# An antibody Fv against a PepSY-like domain protein

The surface this antibody covers is mostly β-strand, with a little loop and helix at its margins. Acidic and basic side chains crowd it, with a few hydrophobic ones among them. It belongs to a beta-lactamase-inhibitor-like PepSY-like domain-containing protein from Sutterella megalosphaeroides, and the sequence may represent just one domain.

Target: MADAVPEVVRAYVQTTFGDIPRIEWDFDEDTNTFEADFELAGDREVELRIRPDGTLFSAKEDVPASEIPEYVKAAALKEIPGARILGANKLTDRTGTVLWDVGLRATNNGRFYRNVRIPEQQLKR

Starting Fv: VH: EVQLVESGGGLMRPGGSLKLSCAASGFKIGKYAMSWVRQTPEKRLEWVAYITHKTGFKYYADTEKGRFTISRDNAKNTLYLQLSSLKIEDTAMYYCVREDSDDFYFDYWGQGTSVTVSS VL: DIKMTQSPSSMYASLGERVTFTCKASQDIKNFLSWFQQRPGKSPKTLIYRASNLKDGVPSRFSGSGSGQDYSLTISSLEYEDMGVYFCLQNLATPFTFGGGTKLELK

Computed backbone of the complex, before any changes:
């Protein structure tokens, strides 16, 4: 499979994430996309689906709490006041729309976890 | 073809325990968020539990202390729901449900497995 | 928790009639709203996701609309096979919550 991956598809990963030592490649016939699965430092998992022309179809990226945009963190805490943000998945759909799937730990005593979905607010330019 | 087949339901007394299974085929269960949803005898739908893709973070409707535990075994391609300290109000049809990975909606439902709790 | 209120709880309608169900959320759910149909004796089936997107394979007579707290499901021309109970669900935030359902019966 890896040898059959178009150069422009592999270049997307290198341009966007740098040199990645181990990429698991697959092909999804239903969407006509190449799937790349890999890890960044800190066991951060990334899954990309890339069209044969090198454009992104969709992405799922683990994002640690420290790298989540402040407006996303604020929106999540507005939904679940007093919680601690644990991290998120940054999700990019086939239209380029980004969604943050945020995991939170609610307060003690019945310690429990919450999940909130936050659409990204785009800045112009 | 995506299929979800639940099993393990039955007739139980209050305080009992039961483990429900959901065998998945046509997809790798670890790549999708999965839920258990139940339908009461009054026909109301209640979300019960949710496990995220890959990392497997778990979320529950009962936020105090789960009498229920969601889990999965990727090697068996099977989702589980452990029901403990059963109550009469846990009587329901239990459905296994997959969440679409791109658009975040429940896209496939199983046939359900019935749990009846009575004294 | 986000409360979902469906109305009406039940209705009767004739074949070919335009039918609309409503679902109101207790707060803005940012279009994280799905509609399901449950035919007698069957599992729920997804019709609409993200408020207005028709799931593949669902007849085009079904459509979803709304935003914020107020959402609707419309059947443009009722067919016999559309009998059943219709549920909405918010999946913006856990706990995910369903509406109470609307039962549709033919006259």
């Amino acid at each position: 499979m890896a040898d059959a991956v178009p150069e422009v598809v592999r270049a997307y990963v290198q341009t966007t994430f740098g040199d990645i030592p181990r990429i698991e490649w697959d092909f999804d016939e239903d969407t006509n996309t190449f799937e790349a699965d890999f890890e960044l430092a800190g066991d951060r998992e990334v899954e990309l689906r890339i069209r044969p022309d090198g454009t992104l179809f969709s992405a799922k990226e683990d994002v640690p709490a420290s790298e989540i945009p402040e407006y996303v963190k604020a929106a999540a805490l507005k939904e679940i006041p007093g919680a601690r943000i644990l991290g998120a998945n940054k999700l990019t759909d086939r239209t380029g729309t980004v969604l943050w799937d945020v995991g939170l730990r609610a307060t003690n005593n019945g310690r429990f976890y919450r999940n909130v979905r936050i659409p990204e607010q785009q800045l112009k330019r | 073809e995506v299929q979800l087949v639940e099993s393990g339901g039955g007739l139980m007394r209050p305080g009992g325990s039961l483990k429900l299974s959901c065998a998945a085929s046509g997809f790798k269960i670890g790549k999708y968020a999965m839920s258990w949803v139940r339908q009461t005898p009054e026909k109301r739908l209640e979300w019960v539990a949710y496990i995220t893709h890959k990392t497997g973070f778990k979320y529950y409707a009962d936020t105090e202390k789960g009498r229920f535990t969601i889990s999965r075994d990727n090697a068996k391609n099977t989702l589980y729901l452990q029901l403990s300290s059963l109550k009469i109000e846990d009587t329901a049809m239990y459905y296994c449900v997959r969440e679409d990975s791109d658009d975040f909606y429940f896209d496939y439902w199983g046939q359900g497995t019935s749990v009846t709790v009575s004294s | 928790d986000i409360k979902m209120t469906q109305s009406p709880s039940s209705m009767y309608a004739s074949l070919g009639e335009r039918v609309t169900f409503t679902c109101k959320a207790s707060q803005d759910i940012k279009n994280f709203l799905s509609w399901f149909q449950q035919r007698p004796g069957k599992s729920p089936k997804t019709l609409i996701y993200r408020a207005s997107n028709l799931k593949d394979g669902v007849p085009s007579r079904f459509s979803g609309s709304g935003s914020g707290q107020d959402y609707s499901l419309t059947i443009s021309s009722l067919e016999y096979e559309d009998m059943g109970v219709y549920f909405c669900l918010q999946n913006l935030a856990t706990p995910f919550t369903f509406g109470g359902g609307t039962k549709l019966e033919l006259k």

None of these antibodies has been made or assayed, so every structure and binding effect is a prediction. Heavy- and light-chain residues carry H: and L:, target residues have no prefix, and numbering is sequential along each chain. Each mutant is compared with the working design, the best up to that point.

## 1. L:F32Y and L:P95F

L:F32Y with L:P95F lowers predicted affinity. In CDR-L1, L:Phe32 rests against Leu99, Arg117 and Pro119, whereas tyrosine keeps only Leu99. L:Phe95 in CDR-L3 leans on Arg114, but the framework's L:Asp1 loses its salt bridge there. Either loss could matter.

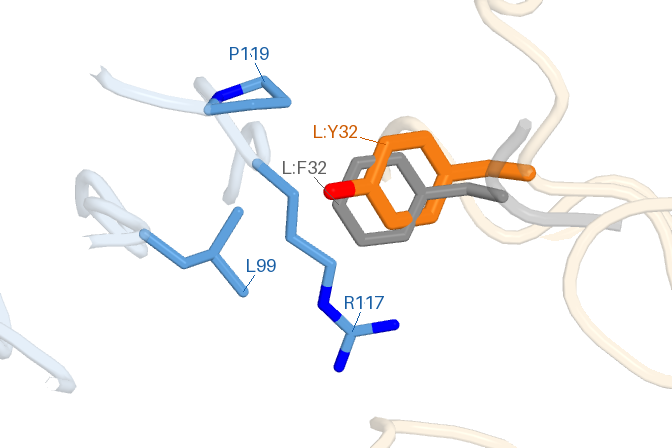
L:F32Y near Leu99, Arg117 and Pro119, with the old side chain gray, the new one orange and target residues blue. In every panel, a dashed line is a polar contact in that particular model; the text counts only contacts that most of the models share.

## 2. H:T55E, H:Y59E and H:F104L

Together, H:T55E, H:Y59E and H:F104L leave predicted affinity about the same. In CDR-H2, H:Glu55 finds no lasting partner, and H:Glu59 keeps the tyrosine's contacts with Tyr113 and Arg114 but not Asn115. In CDR-H3, leucine covers Leu91, Leu99 and Arg117 as H:Phe104 does, suggesting the ring is dispensable.

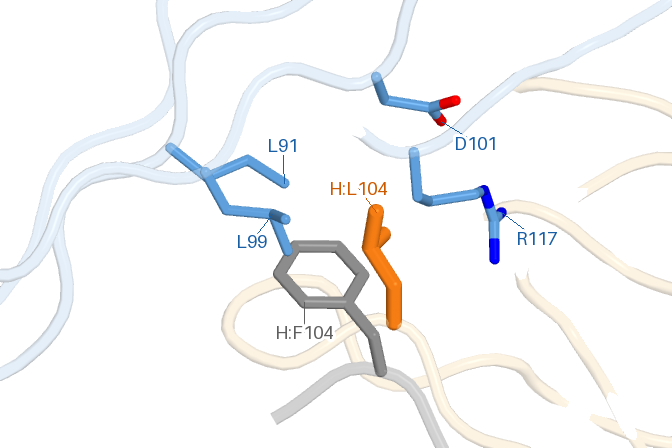
H:F104L with Leu91, Leu99, Asp101 and Arg117.

## 3. H:T55W, H:Y59V and H:E99F

The combination of H:T55W, H:Y59V and H:E99F is expected to hurt. H:Trp55 only grazes the target, and H:Val59 misses Asn115. In CDR-H3, H:Phe99 lies against Arg117 where glutamate forms a salt bridge. Losing that charge partner is a plausible cause, though not an isolated one.

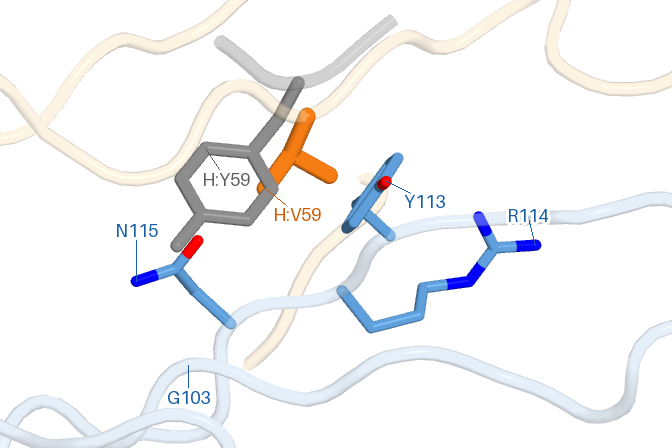
H:Y59V beside Tyr113, Arg114 and Asn115.

## 4. H:Y50T, H:T55H and H:F104D

With H:Y50T, H:T55H and H:F104D, predicted affinity is far lower. The complex cannot be placed reliably, so the new contacts are unknown. Removing the hydrogen bond from CDR-H2's H:Tyr50 to Arg117 while putting a carboxylate beside two leucines may be too much.

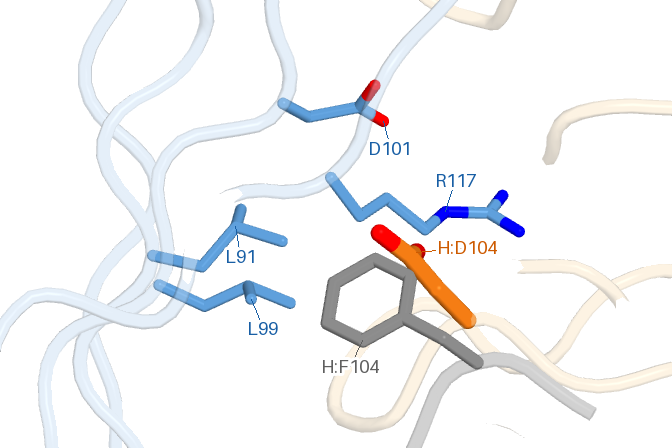
H:F104D with Leu91, Leu99, Asp101 and Arg117.

## 5. H:D102Q

H:D102Q, in CDR-H3, raises predicted affinity. Aspartate forms salt bridges with Arg49 and Arg94; glutamine instead hydrogen-bonds to the backbone of Phe57 and Arg94 and nestles against Phe57 and Asp93. Its amide can donate hydrogen bonds and brings no charge near Asp93, which probably explains the gain. This becomes the working design.

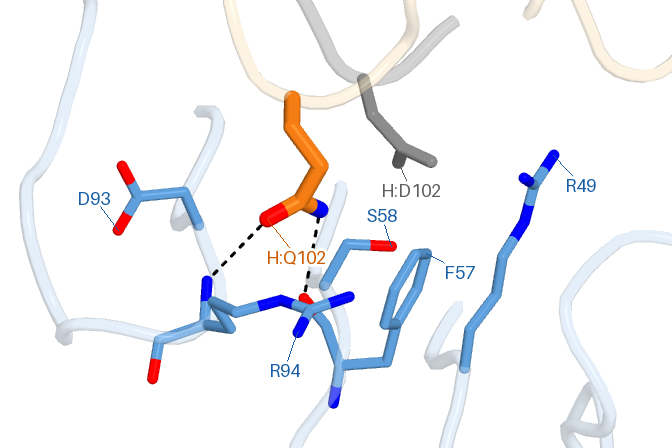
H:D102Q among Arg49, Phe57, Asp93 and Arg94.

## 6. H:K31V and H:Q102F

Pairing H:K31V with H:Q102F is expected to hurt. In CDR-H1, valine forfeits H:Lys31's salt bridges to Asp26 and Glu35. H:Phe102 settles against Ser58 and Lys60, without glutamine's hydrogen bonds. Both remove polar partners from a polar surface, so the cost cannot be apportioned.

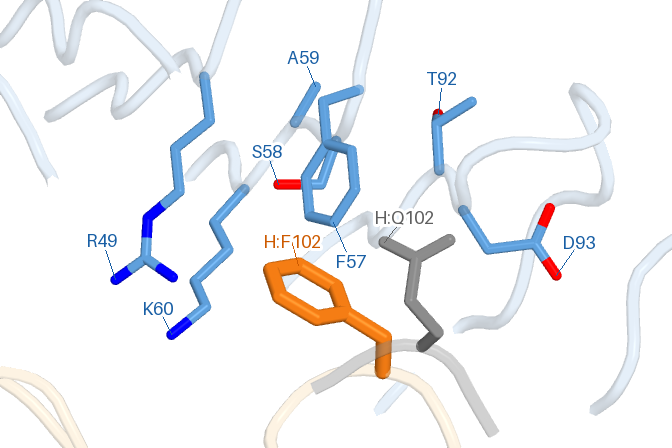
H:Q102F near Phe57, Ser58, Lys60 and Asp93.

## 7. L:L92Y and L:A93R

Predicted affinity holds steady with L:L92Y and L:A93R in CDR-L3. Tyrosine preserves leucine's backbone hydrogen bond with Arg117, touches Val116 and hydrogen-bonds to the helical Glu79. L:Arg93 also pairs with Glu79, while L:Asp1 loses Arg114. The extra contacts bring no net gain, so neither substitution is kept.

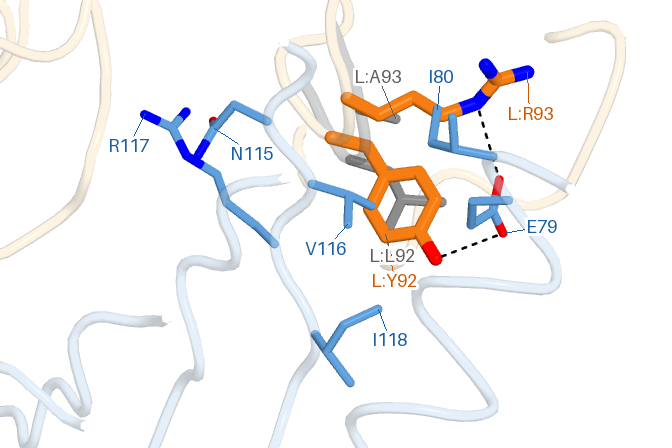
L:L92Y and L:A93R with Glu79, Val116 and Arg117.

## 8. H:D103Y

H:D103Y makes little difference to predicted affinity. Tyrosine replaces a like-charge approach between CDR-H3 and Asp93 with packing, but H:Gln102 loses its hydrogen bond to the Arg94 backbone. The two effects may cancel.

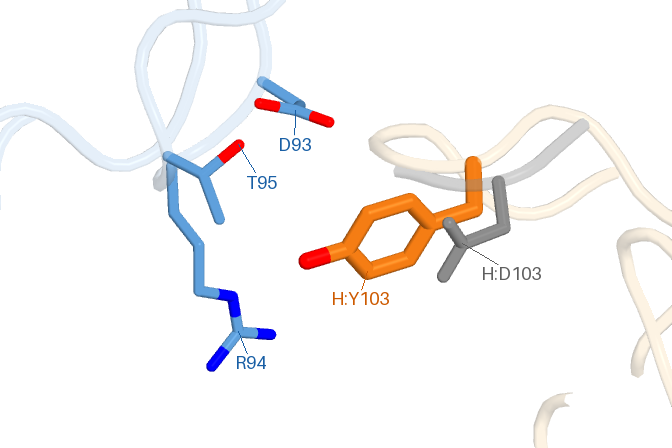
H:D103Y beside Asp93 and Arg94.

## 9. H:F57W and H:D103Y

Combining H:F57W with H:D103Y also leaves predicted affinity level. In CDR-H2, tryptophan reaches Leu86 and Tyr113, where phenylalanine has no stable contact. H:Tyr103 again meets Asp93, and H:Gln102 again loses its bond to Arg94. The working design stays.

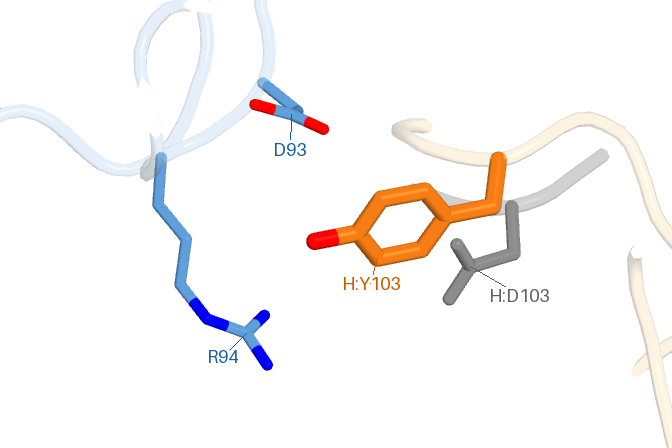
H:D103Y next to Asp93 and Arg94.

## 10. H:Y50W and H:Y59R

H:Y50W plus H:Y59R is expected to help. H:Trp50 exchanges tyrosine's hydrogen bond to Arg117 for packing against Asn115. H:Arg59 retains the contacts along Tyr113 to Asn115 and adds hydrogen bonds to Asn115 and the Arg114 backbone. The pair seems to grip this strand better, and both carry forward.

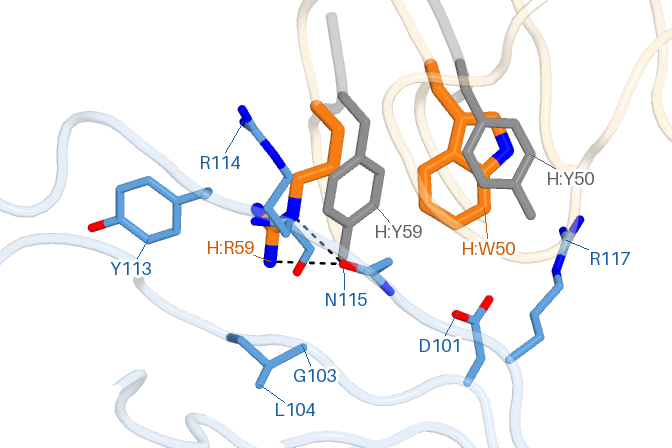
H:Y59R and H:Y50W with Tyr113, Arg114, Asn115 and Arg117.

## 11. H:D103Y, L:N91D and L:L92Y

No clear change in predicted affinity follows H:D103Y, L:N91D and L:L92Y. In CDR-L3, L:Asp91 adds a salt bridge to its backbone bond with Arg117, and L:Tyr92 reaches Glu79. Perhaps offsetting these, H:Tyr103 gives up a salt bridge to Arg94, and H:Phe104 leaves Leu99.

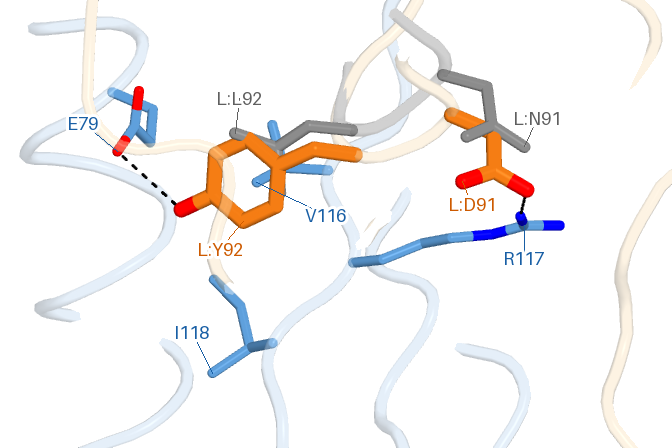
L:L92Y and L:N91D with Glu79, Val116 and Arg117.

## 12. H:F57W, H:S101D and L:L92Y

Predicted affinity is higher with H:F57W, H:S101D and L:L92Y. H:Trp57 extends phenylalanine's footprint on Ala88, Gly103 and Asn115 to Gly87, where small residues presumably leave room for a ring. In CDR-H3, H:Asp101 bridges Arg49 and Lys60, which serine merely brushes. L:Tyr92 bonds to Glu79 and lies along Val116 to Ile118. All three join the working design, with the credit unresolved.

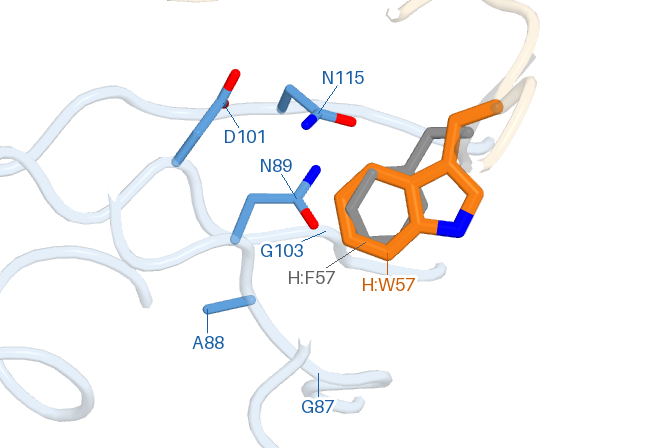
H:F57W over Gly87, Ala88, Gly103 and Asn115.

## 13. H:D101S and H:F104Y

H:D101S with H:F104Y leaves predicted affinity roughly unchanged. Serine surrenders both salt bridges, while tyrosine covers Leu91 and Leu99 as phenylalanine does. Unless tyrosine compensates, those bridges contribute less than their appearance suggests.

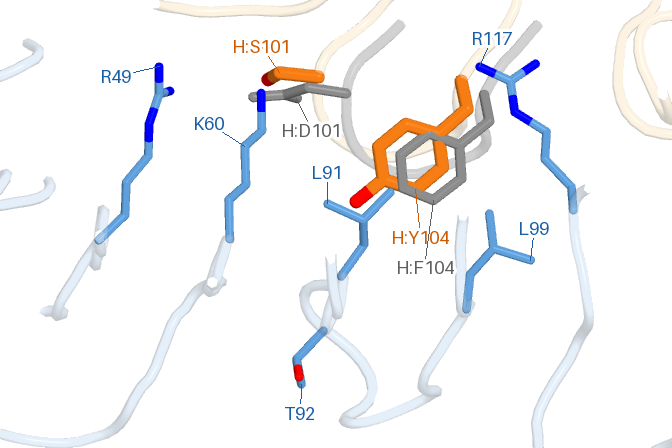
H:F104Y and H:D101S with Arg49, Lys60, Leu91 and Leu99.

## 14. H:F104K

H:F104K is expected to be neutral. Lysine keeps Leu91, probably through its aliphatic stem, but loses Leu99 and brings positive charge near Lys60. The contacts do not explain this tolerance, and phenylalanine stays.

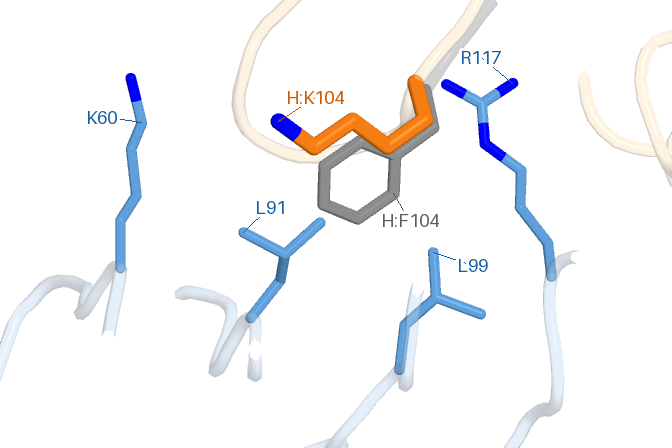
H:F104K near Lys60, Leu91 and Leu99.

## 15. H:R59E and L:T94H

H:R59E together with L:T94H gives much lower predicted affinity. Glutamate keeps arginine's contacts with Tyr113 and Arg114 but drops the hydrogen bond to Asn115. In CDR-L3, histidine preserves threonine's bonds to the Asn115 backbone and adds contacts, while L:Pro95 loses Arg114. These small changes hardly explain the drop. Glutamate is tolerated in mutant 2, so histidine or the different surroundings may matter.

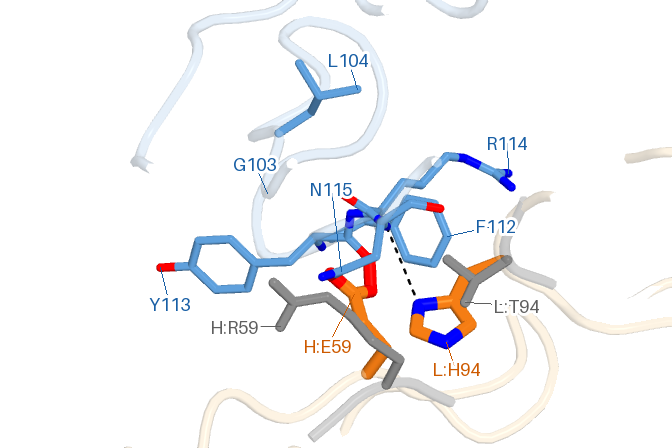
H:R59E and L:T94H along Tyr113, Arg114 and Asn115.

## 16. H:W57T, H:F104V and L:N91Y

Predicted affinity stays about level with H:W57T, H:F104V and L:N91Y. Threonine loses all of tryptophan's packing, valine touches Leu99 and Arg117 but not Leu91, and L:Tyr91 keeps the backbone bond to Arg117. New contacts from CDR-H1 to Glu35 and Arg49 may compensate.

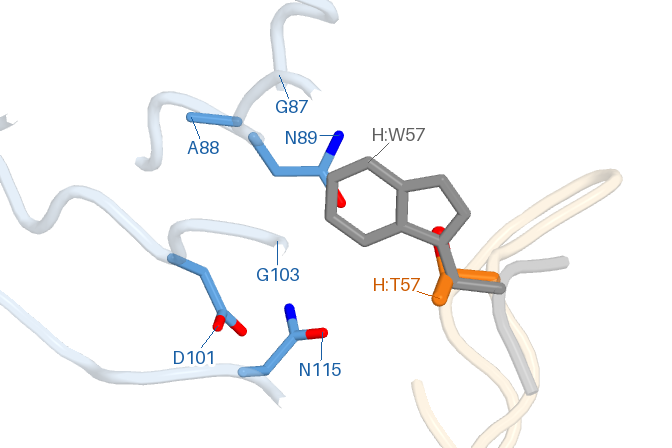
H:W57T by Gly87, Ala88, Gly103 and Asn115.

## 17. H:T55F, L:Y92W and L:F96Q

The trio H:T55F, L:Y92W and L:F96Q is expected to hurt. H:Phe55 gains contact with Glu45. L:Trp92 adds a bond to the Arg117 backbone but loses Ile118 and the hydrogen bond to Glu79. Position L:96 in CDR-L3 only skims Arg117 either way, so any cost there might come from disturbed packing within the Fv.

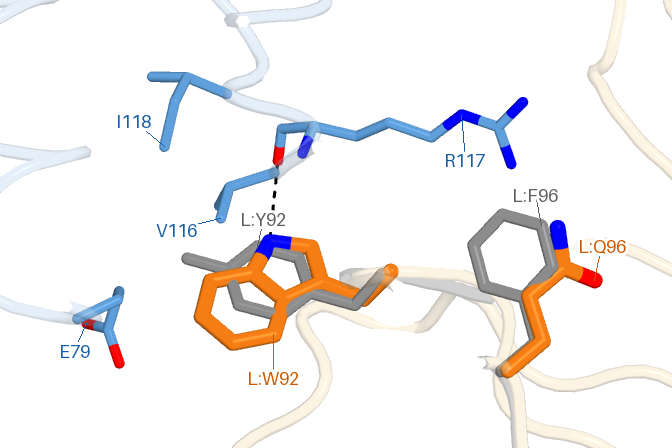
L:Y92W and L:F96Q with Glu79, Val116, Arg117 and Ile118.

## What this target wants

The best design is mutant 12, with far higher predicted affinity than the start and a confidently modelled interface. It carries H:Y50W, H:F57W, H:Y59R, H:S101D, H:D102Q and L:L92Y.

Final Fv: VH: EVQLVESGGGLMRPGGSLKLSCAASGFKIGKYAMSWVRQTPEKRLEWVAWITHKTGWKRYADTEKGRFTISRDNAKNTLYLQLSSLKIEDTAMYYCVREDDQDFYFDYWGQGTSVTVSS VL: DIKMTQSPSSMYASLGERVTFTCKASQDIKNFLSWFQQRPGKSPKTLIYRASNLKDGVPSRFSGSGSGQDYSLTISSLEYEDMGVYFCLQNYATPFTFGGGTKLELK

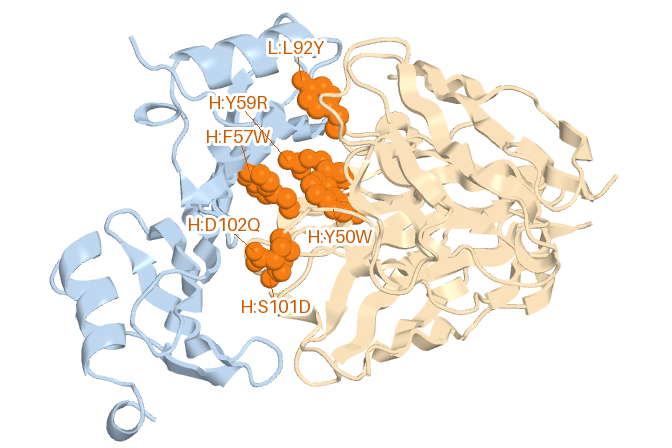
The final complex, with the target pale blue, the binder pale orange and side chains that differ from the start as orange spheres.

The predictions favor a close hold on the strand from Tyr113 to Pro119. H:Trp50 and H:Arg59 together engage Asn115, L:91, L:92 and L:94 supply backbone hydrogen bonds, H:Glu99 pairs with Arg117, and L:Phe32 covers Leu99 and Pro119. Elsewhere they favor lysine at H:31, facing Glu35, Asp37 and Glu47, and a neutral amide at H:102, the only substitution shown to improve the prediction alone.

H:Trp57, H:Asp101 and L:Tyr92 are favored as a set, although none is shown to suffice individually. H:103 accepts aspartate or tyrosine, and H:104 accepts varied side chains with some hydrocarbon to offer the leucines.

The predictions discourage replacing H:Lys31, H:Glu99 or H:Gln102 with hydrophobic residues, placing aspartate at H:104 while shrinking H:50, and altering H:Arg59 and L:Thr94 together. Each warning comes from combined substitutions, so no single residue takes the blame.